A minibinder for a dinitrogenase iron-molybdenum cofactor protein

Our target was a dinitrogenase iron-molybdenum cofactor protein from Veillonellaceae, or possibly one domain of it. The binding site lay along one of its beta strands and extended to a nearby helix.

Here is the target sequence: MIVAVPYDAGHIFQHFGKAKEFKFYTIQGSHIISSQISATAGAGHGAVIAFLQAHGTTEVICGGIGAGAQQGLQAAHIVLHAGITMAADEAVTALLQGTLTDGIASCCDKH

And here is the starting binder, 85 residues long: GLEKKFRFELSASLSFEELVKESNRIVRRKAKEFAKKKGFKIVKELFGPNFLLEGDYYVFVEIRQRKEGDKWVYDVTLRIRRLSQ

Computed backbone of the complex, before any changes:
């Protein structure tokens, strides 16, 4: 399992399609066994989703996300956890512990 | 704990798919060498550059990748720890 988070200096960057970096977490069982902070070369949800697919991403934790990006993640079979404002590492830990509270209505933002 | 840091570069002309493949190959090789040099027996190869070692030790990997000119620079930290530590 690979979890990706739009990332800025420890924080979940709140605009999914505008993120300049993502932090990728490789999960074995219920443990984080590696992480990587990678710069994205492009903006817009299509370029970001292709970037995530190249990294083998299976799940995303993010804050705000537009409808186009949400549909793109669904089409790519990437599980989405939106509306999260915790620090990135804390959000991933909460996901692994089963305590991440998602299901908050996503923001519809095409731009 | 047991820790090793190293840096490498890959060409900016590589695709993201090629970057992931090549960086994983390099880090996997270094992680394997580090574990063996420290006297650990590798029990299982895991996803990407990660290894399970005898005694419930793991090679934990942290990477920061950034673009510098026509190169991608990778700063890597390897750590050997038990999951319960």
């Amino acid at each position: 399992m690979i979890v990706a988070v739009p990332y800025d200096a420890g924080h979940i960057f709140q605009h999914f399609g505008k993120a300049k970096e993502f932090k990728f977490y490789t999960i074995q069982g219920s443990h984080i066994i590696s992480s990587q902070i990678s710069a994205t070369a492009g903006a817009g949800h299509g370029a970001v989703i292709a970037f995530l697919q190249a990294h083998g991403t299976t799940e995303v934790i993010c804050g705000g996300i537009g409808a186009g990006a949400q549909q793109g993640l669904q089409a790519a079979h990437i599980v989405l956890h939106a509306g999260i404002t915790m620090a990135a590492d804390e959000a991933v830990t909460a996901l692994l512990q089963g305590t991440l509270t998602d299901g908050i209505a996503s923001c519809c933002d095409k731009h | 704990g047991l820790e090793k840091k190293f840096r490498f570069e890959l060409s900016a002309s590589l695709s993201f798919e090629e970057l992931v493949k090549e960086s994983n190959r390099i880090v996997r090789r270094k992680a394997k060498e580090f574990a063996k040099k420290k006297g650990f027996k590798i029990v299982k190869e895991l996803f990407g550059p990660n290894f399970l070692l005898e005694g419930d030790y793991y090679v934990f990997v942290e990477i920061r990748q950034r673009k510098e000119g026509d190169k991608w620079v990778y700063d890597v930290t390897l750590r050997i720890r038990r999951l319960s530590q």

All the structures and binding effects I'll describe were computed, and none was measured.

In the starting model, the binder's fourth strand ran alongside the target's. Binder residues Val61, Ile63 and Gln65 made backbone hydrogen bonds to target residues Ile33, Ser35 and Ile37, as neighbouring strands do within a sheet. Around that seam, several binder side chains gathered on the target's Ile33, and the binder's Arg64 formed a salt bridge with the target's Glu21. The binder's first helix rested against target residues Ala41, Phe51, Ala54 and His55.

A script chose the substitutions. Each was made in the best design so far, which I'll call the incumbent, and the mutant was then compared with it.

We began in the binder's first helix, with phenylalanine 16 to valine. This mutant was predicted to bind more tightly than the starting design. The phenylalanine had packed against the target's Ala41 and Phe51, whereas valine kept Phe51 and exchanged Ala41 for Ala54. Both side chains are hydrophobic, so my inference is that the compact one sat more comfortably against the target's helix. Val16 was carried forward.

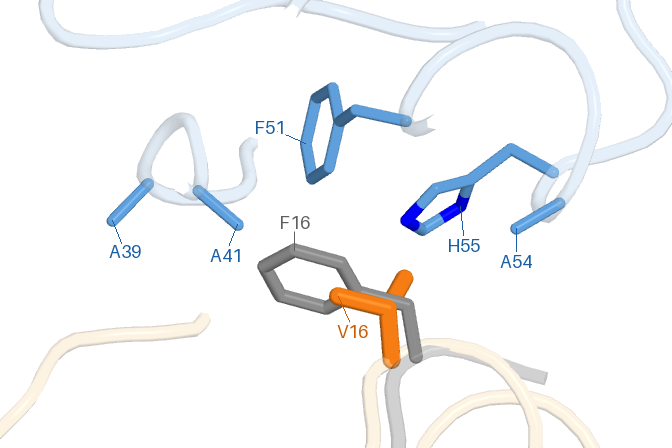
Phenylalanine 16 to valine, with the old side chain in gray, the new one in orange, and target residues including Ala41, Phe51 and Ala54 in blue. These views use one predicted model apiece and draw its polar contacts as dashes; the text follows the consensus of the predictions, so the two can differ.

For isoleucine 63 to phenylalanine, in the binder's fourth strand, predicted binding was far lower. Like isoleucine, the new residue made backbone hydrogen bonds with the target's Ser35 and Ile37 and packed on Gln36. Elsewhere, though, the binder's Asn50 lost its hydrogen bond to the target's Ser34. A large ring may have strained the fit between the strands, but the contacts hardly accounted for so large a drop. The incumbent stayed.

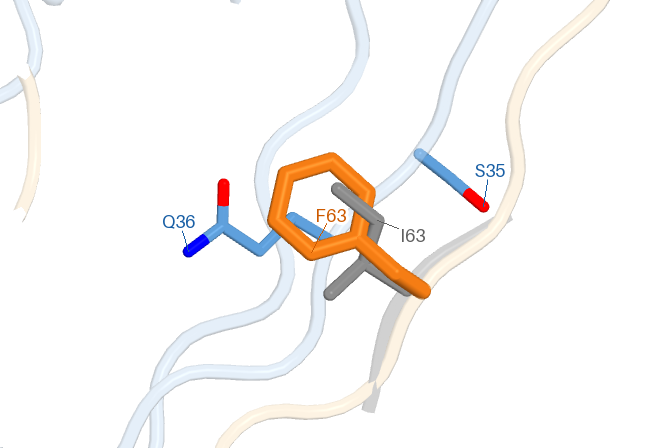
Isoleucine 63 to phenylalanine, beside target residues Ser35 and Gln36.

At the same position, isoleucine 63 to aspartate greatly hindered binding in the prediction. The mutant could not be placed on the target with confidence, so I have no new contacts to describe. Isoleucine branches at its beta carbon, a shape that favors strands, while aspartate is a poor strand former and carries a charge. Together with the phenylalanine result, this suggested that the middle of the seam suited a branched hydrophobic residue of moderate size. We kept Ile63.

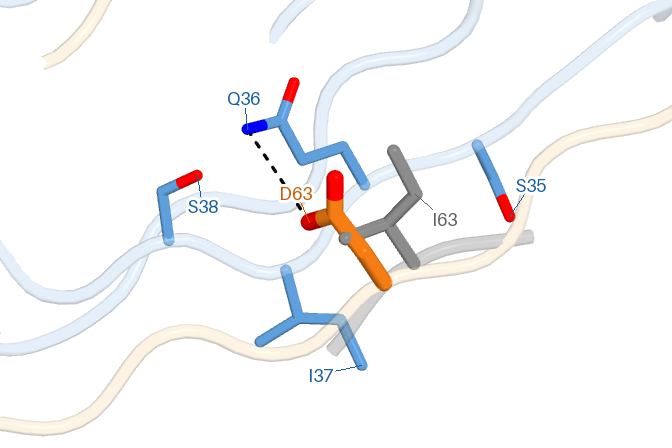
Isoleucine 63 to aspartate, with the target stretch from Ser35 to Ser38.

Predicted binding after valine 59 to phenylalanine was weaker. This position lay earlier in the same binder strand, and both side chains only grazed the target's Ile33. The contacts therefore offered no explanation, although the extra bulk might have disturbed the binder's own packing. Valine remained.

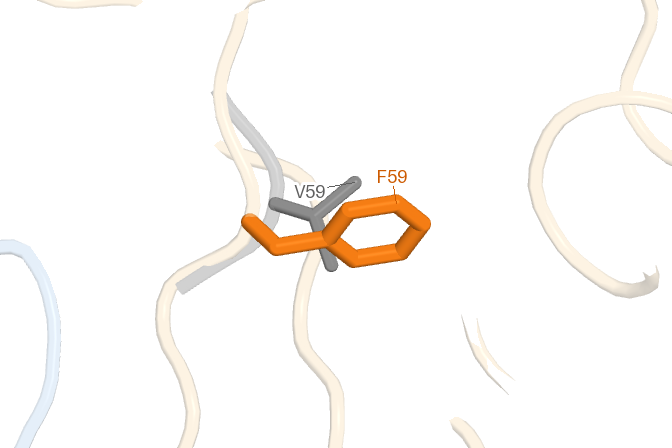
Valine 59 to phenylalanine, with no target residue near enough to be drawn.

With arginine 81 to leucine, in the binder's fifth strand, the modelled complex was tighter than the incumbent's. Neither residue made a lasting contact with the target, and the changes appeared elsewhere. The binder's Phe60 now packed on the target's Ser34, and its Leu83 gained a backbone hydrogen bond to the target's His31. The effect was presumably indirect, with leucine perhaps helping this end of the binder's sheet settle against the target. Leu81 joined Val16 in the incumbent.

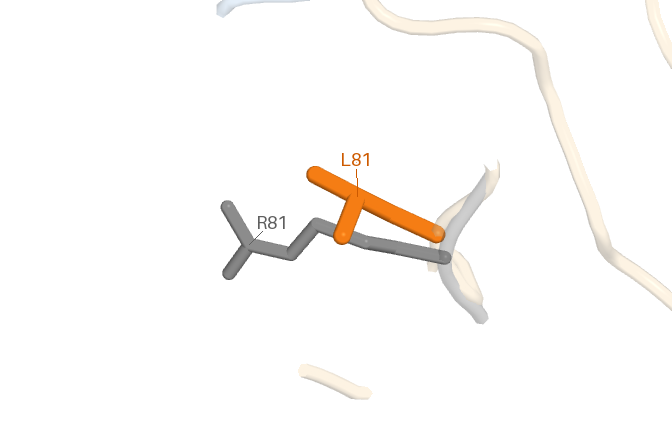
Arginine 81 to leucine, in a view with no target residue within drawing range.

Back in the first helix, for valine 16 to glutamate, computed binding was lower. Glutamate retained the packing on the target's Phe51 and Ala54, and it also reached His55, packing against it and forming a hydrogen bond. So why didn't the added contacts pay? A carboxylate gives up favorable interactions with water when it lies against nonpolar groups, and that cost plausibly exceeded the gain. We stayed with valine.

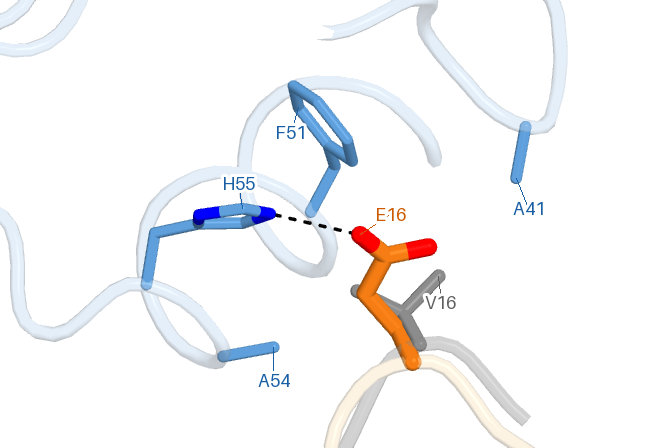
Valine 16 to glutamate, among target residues Ala41, Phe51, Ala54 and His55.

For this binder, glutamine 65 to leucine was predicted to hinder binding severely. In the incumbent, Gln65 sat at one end of the seam, paired through its backbone with the target's Ile37. It also packed on Ser38 and hydrogen-bonded to the backbone of Ala39. With leucine, no reliable bound arrangement emerged. Leucine's side chain cannot form hydrogen bonds, so the amide may have been helping to fasten this end. Glutamine was retained.

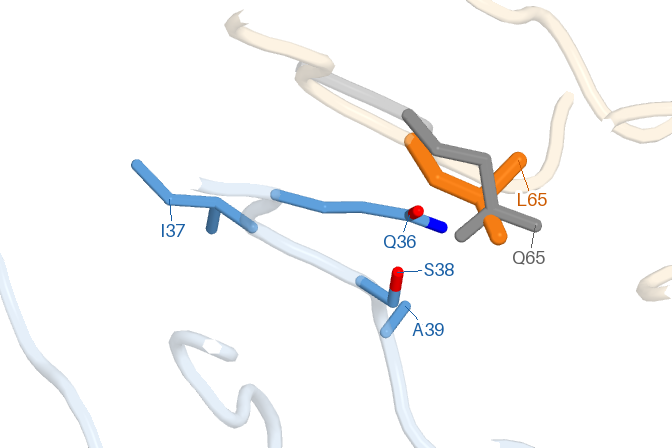
Glutamine 65 to leucine, alongside target residues Gln36, Ile37, Ser38 and Ala39.

After glutamate 17 to glycine, binding was expected to be weaker. The glutamate, in the binder's first helix, had packed on the target's Ala54, which glycine scarcely reached. Glycine also tends to destabilize helices, so lost packing and a looser helix could both have contributed. The substitution was dropped.

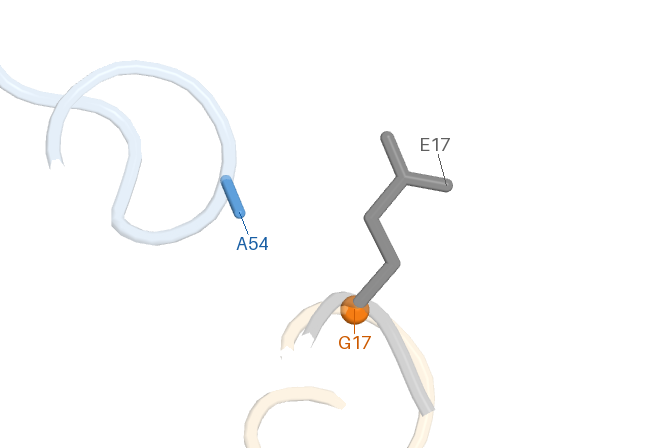
Glutamate 17 to glycine, opposite the target's Ala54.

The mutant with arginine 64 to glutamine, in the fourth strand, was predicted to bind less tightly than the incumbent. Glutamine still packed on the target's Ile37, but the salt bridge to Glu21 was gone. So was the backbone hydrogen bond between the binder's Leu83 and the target's His31. With both disappearing together, this mutant could not tell us whether either was responsible. Arg64 stayed.

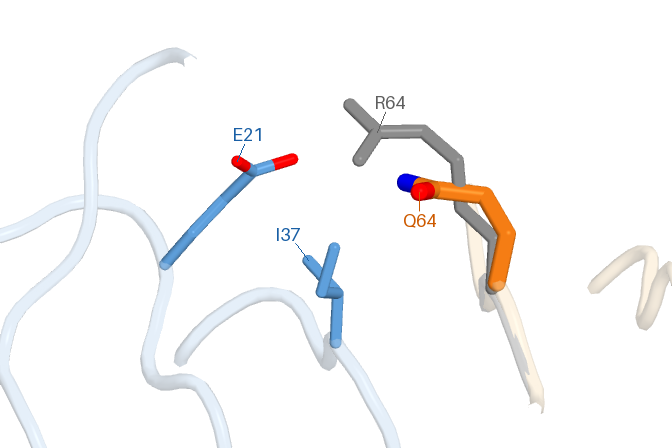
Arginine 64 to glutamine, with target residues Glu21 and Ile37.

For leucine 46 to methionine, in the binder's second strand, modelled binding was lower. In the incumbent, leucine packed on the target's Gln28, and methionine reached both Gln28 and Ile33. Meanwhile the binder's Asn50 gave up its hydrogen bond to the target's Ser34 and made one to the backbone of Ile33. The longer, more flexible side chain may have shifted a local arrangement that already fitted well. We kept leucine.

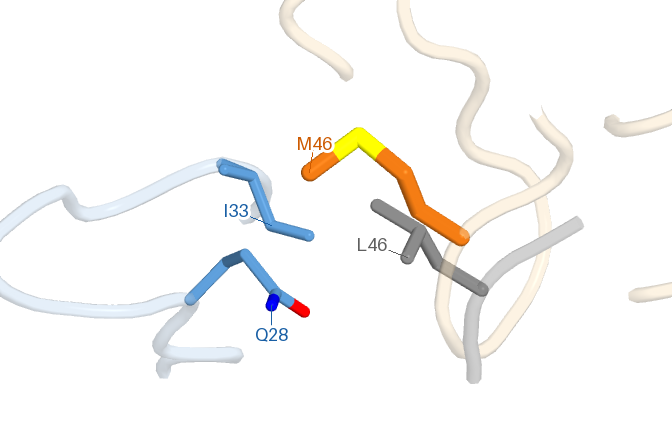
Leucine 46 to methionine, near the target's Gln28 and Ile33.

In the third strand, asparagine 50 to phenylalanine hindered predicted binding. Asparagine had packed on the target's Ile33 and hydrogen-bonded to Ser34. The ring spread across Thr26, Ile33 and Ser34, and the binder's Val61 picked up a backbone hydrogen bond to Ser34, but phenylalanine could not reproduce the side-chain bond. A patch with threonine and serine hydroxyls seemed to suit the small polar residue better. The incumbent was unchanged.

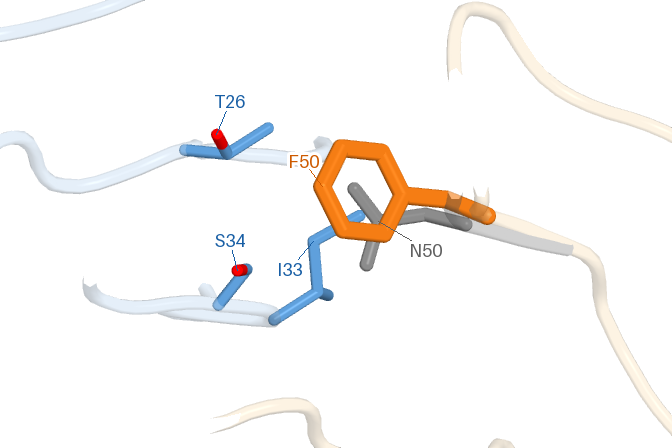
Asparagine 50 to phenylalanine, against target residues Thr26, Ile33 and Ser34.

Computed binding after leucine 46 to tyrosine was much weaker. Tyrosine packed on the target's Gln28, as leucine had, while the binder's Asn50 again lost its hydrogen bond to the target's Ser34. Both replacements here were longer than leucine, and the bulkier one fared worse. That pointed to limited room, although the contacts alone did not explain the size of the penalty. Leu46 remained.

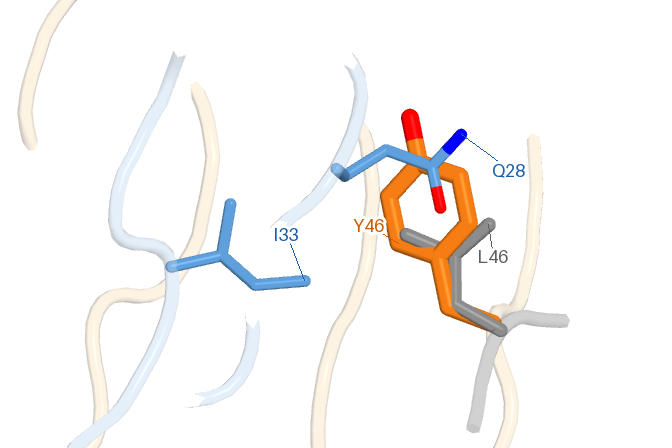
Leucine 46 to tyrosine, shown with target residues Gln28 and Ile33.

With glutamine 65 to glutamate, the complex was predicted to be far less tight than the incumbent's. Glutamate preserved the backbone pairing with the target's Ile37 and the packing on Ser38. It formed a hydrogen bond to Ser38 but lost the one to the backbone of Ala39. These two side chains have almost the same shape, yet only glutamine's can ordinarily donate a hydrogen bond. Leucine's could not donate either, so a missing donor was a reasonable reading of both results. We kept Gln65.

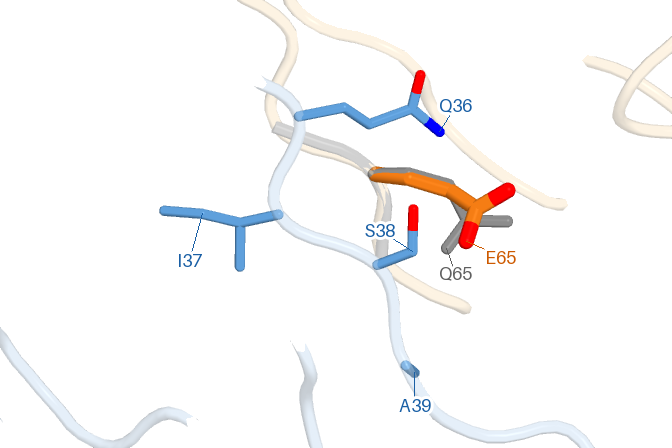
Glutamine 65 to glutamate, beside the target segment from Gln36 to Ala39.

For phenylalanine 60 to alanine, in the fourth strand, predicted binding held roughly steady. The ring had packed on the target's Ile32, Ile33 and Ser34, whereas alanine only brushed Ile33. Evidently that packing contributed little on balance, which reminds us that a residue can touch a good deal of the target and still be replaceable. With no clear gain, the incumbent kept Phe60.

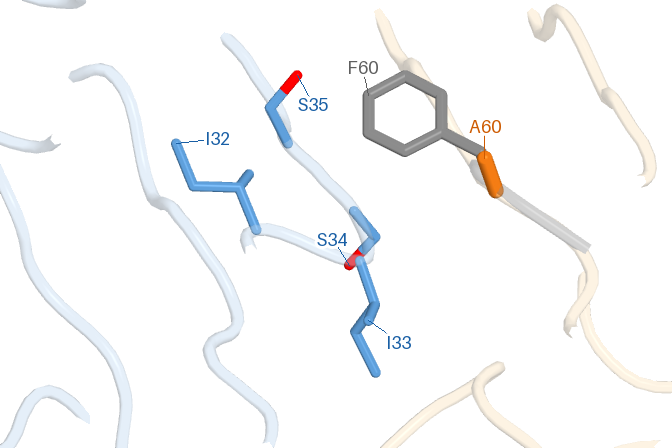
Phenylalanine 60 to alanine, along target residues Ile32, Ile33, Ser34 and Ser35.

Asparagine 50 to glutamate was computed to hinder binding. Glutamate kept a hydrogen bond to the target's Ser34, added one to Thr26, and packed on both of those and on Ile33. The binder's Leu46 also gained packing on the target's Ile33. A bond to Ser34 was therefore not enough. Since phenylalanine and glutamate are both larger than asparagine, size may have been the shared problem, with a partly buried charge possibly adding to it here. Asn50 stayed.

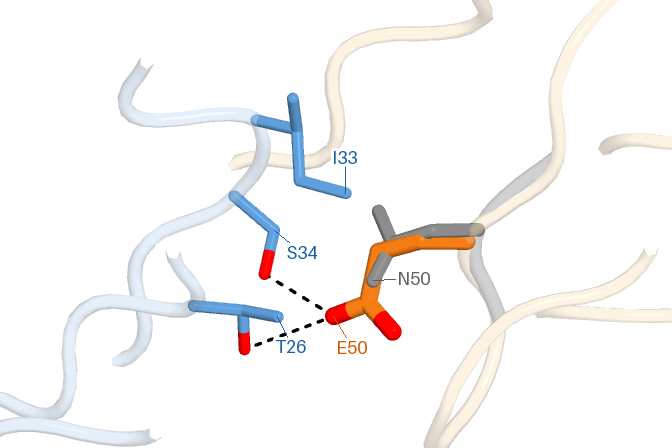
Asparagine 50 to glutamate, with the target's Thr26, Ile33 and Ser34.

After arginine 64 to histidine, expected binding was about the same. Histidine packed on the target's Ile37 without forming the salt bridge to Glu21. That made the salt bridge look dispensable, and suggested that its loss alone had not caused the glutamine mutant's decline. Arginine was left in place.

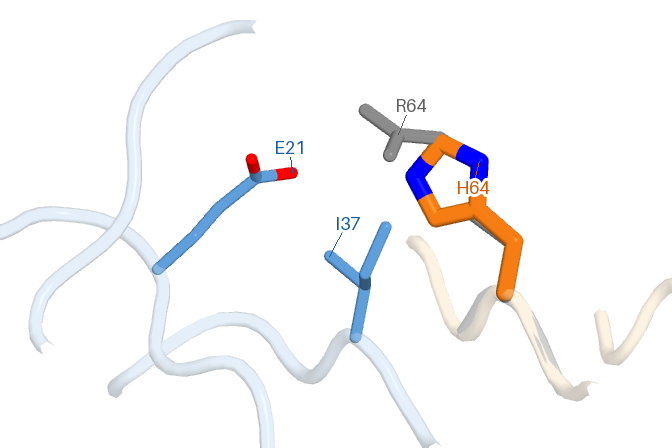
Arginine 64 to histidine, near target residues Glu21 and Ile37.

The mutant with arginine 64 to tyrosine was predicted to bind about as tightly as the incumbent. Again the salt bridge to the target's Glu21 disappeared and the packing on Ile37 survived. Perhaps a flat ring covered Ile37 well enough to compensate, where glutamine did not. Both ring mutants had also kept the bond from the binder's Leu83 to the target's His31, which the glutamine mutant had lost. The incumbent retained Arg64.

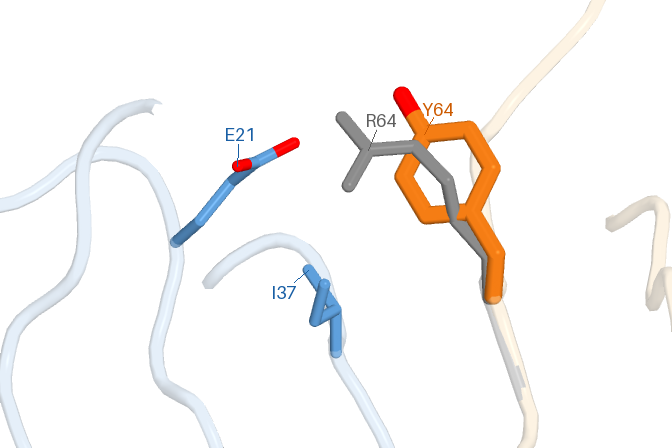
Arginine 64 to tyrosine, alongside the target's Glu21 and Ile37.

For valine 61 to threonine, on the seam itself, modelled binding was essentially steady. Threonine has valine's branched shape, and it preserved the backbone pairing with the target's Ile33 and Ser35. It added backbone and side-chain hydrogen bonds to Ser34, while the binder's Asn50 lost its own bond to that serine. This looked like an even trade, and it cautioned against blaming earlier declines solely on the Asn50 bond. The substitution was not adopted.

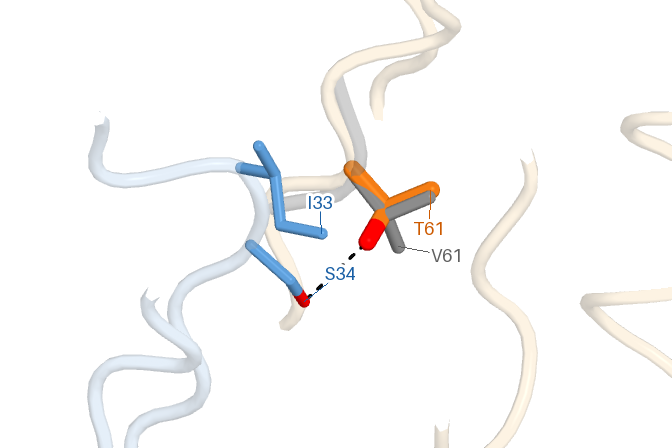
Valine 61 to threonine, next to target residues Ile33 and Ser34.

For this binder, valine 61 to isoleucine was predicted to help binding. The backbone hydrogen bonds to the target's Ile33 and Ser35 were unchanged, and no new contact appeared to explain the gain. Isoleucine keeps the branching shared by valine and threonine, and its extra carbon may have improved the packing that supported the strand. Ile61 was carried forward.

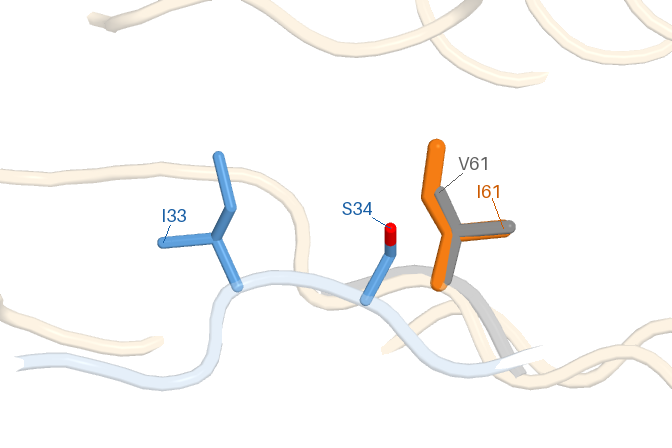
Valine 61 to isoleucine, beside the target's Ile33 and Ser34.

That mutant was the best design overall. It combined phenylalanine 16 to valine, arginine 81 to leucine and valine 61 to isoleucine. It was predicted to bind far better than the starting design, and its interface was modelled with confidence.

Here is its sequence: GLEKKFRFELSASLSVEELVKESNRIVRRKAKEFAKKKGFKIVKELFGPNFLLEGDYYVFIEIRQRKEGDKWVYDVTLRILRLSQ

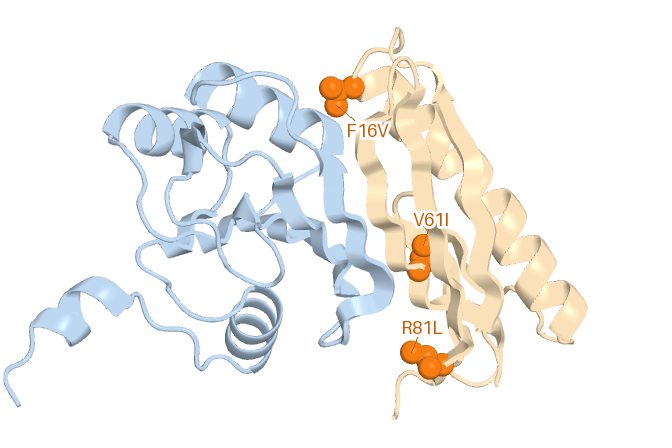
The whole final complex, with the target in pale blue, the binder in pale orange, and the side chains that differ from the start as orange spheres.

So what did this target want from a binder? Above all, the predictions favored a strand paired with the target's Ile33, Ser35 and Ile37 through binder positions 61, 63 and 65. They favored isoleucine at both 61 and 63, and at 65 a glutamine able to donate a hydrogen bond to the backbone of the target's Ala39.

Around that strand, they favored modest side chains on the binder: leucine at 46 against the target's Gln28, asparagine at 50 by Ile33 and Ser34, and a compact hydrophobic valine at 16 against Phe51 and Ala54. Leucine was preferred to arginine at binder position 81, even without a steady target contact. There was more freedom at 60, which tolerated alanine, and at 64, where histidine or tyrosine could stand in for arginine, though glutamine fell short.

The things to avoid, according to the predictions, were aromatic bulk at binder positions 46, 50, 59 and 63, acidic side chains at 16, 50, 63 and 65, methionine at 46, leucine at 65, and glycine in the helix at 17. Across these mutants, a well-fitted strand and side chains of suitable size were a better guide to predicted binding than added contacts.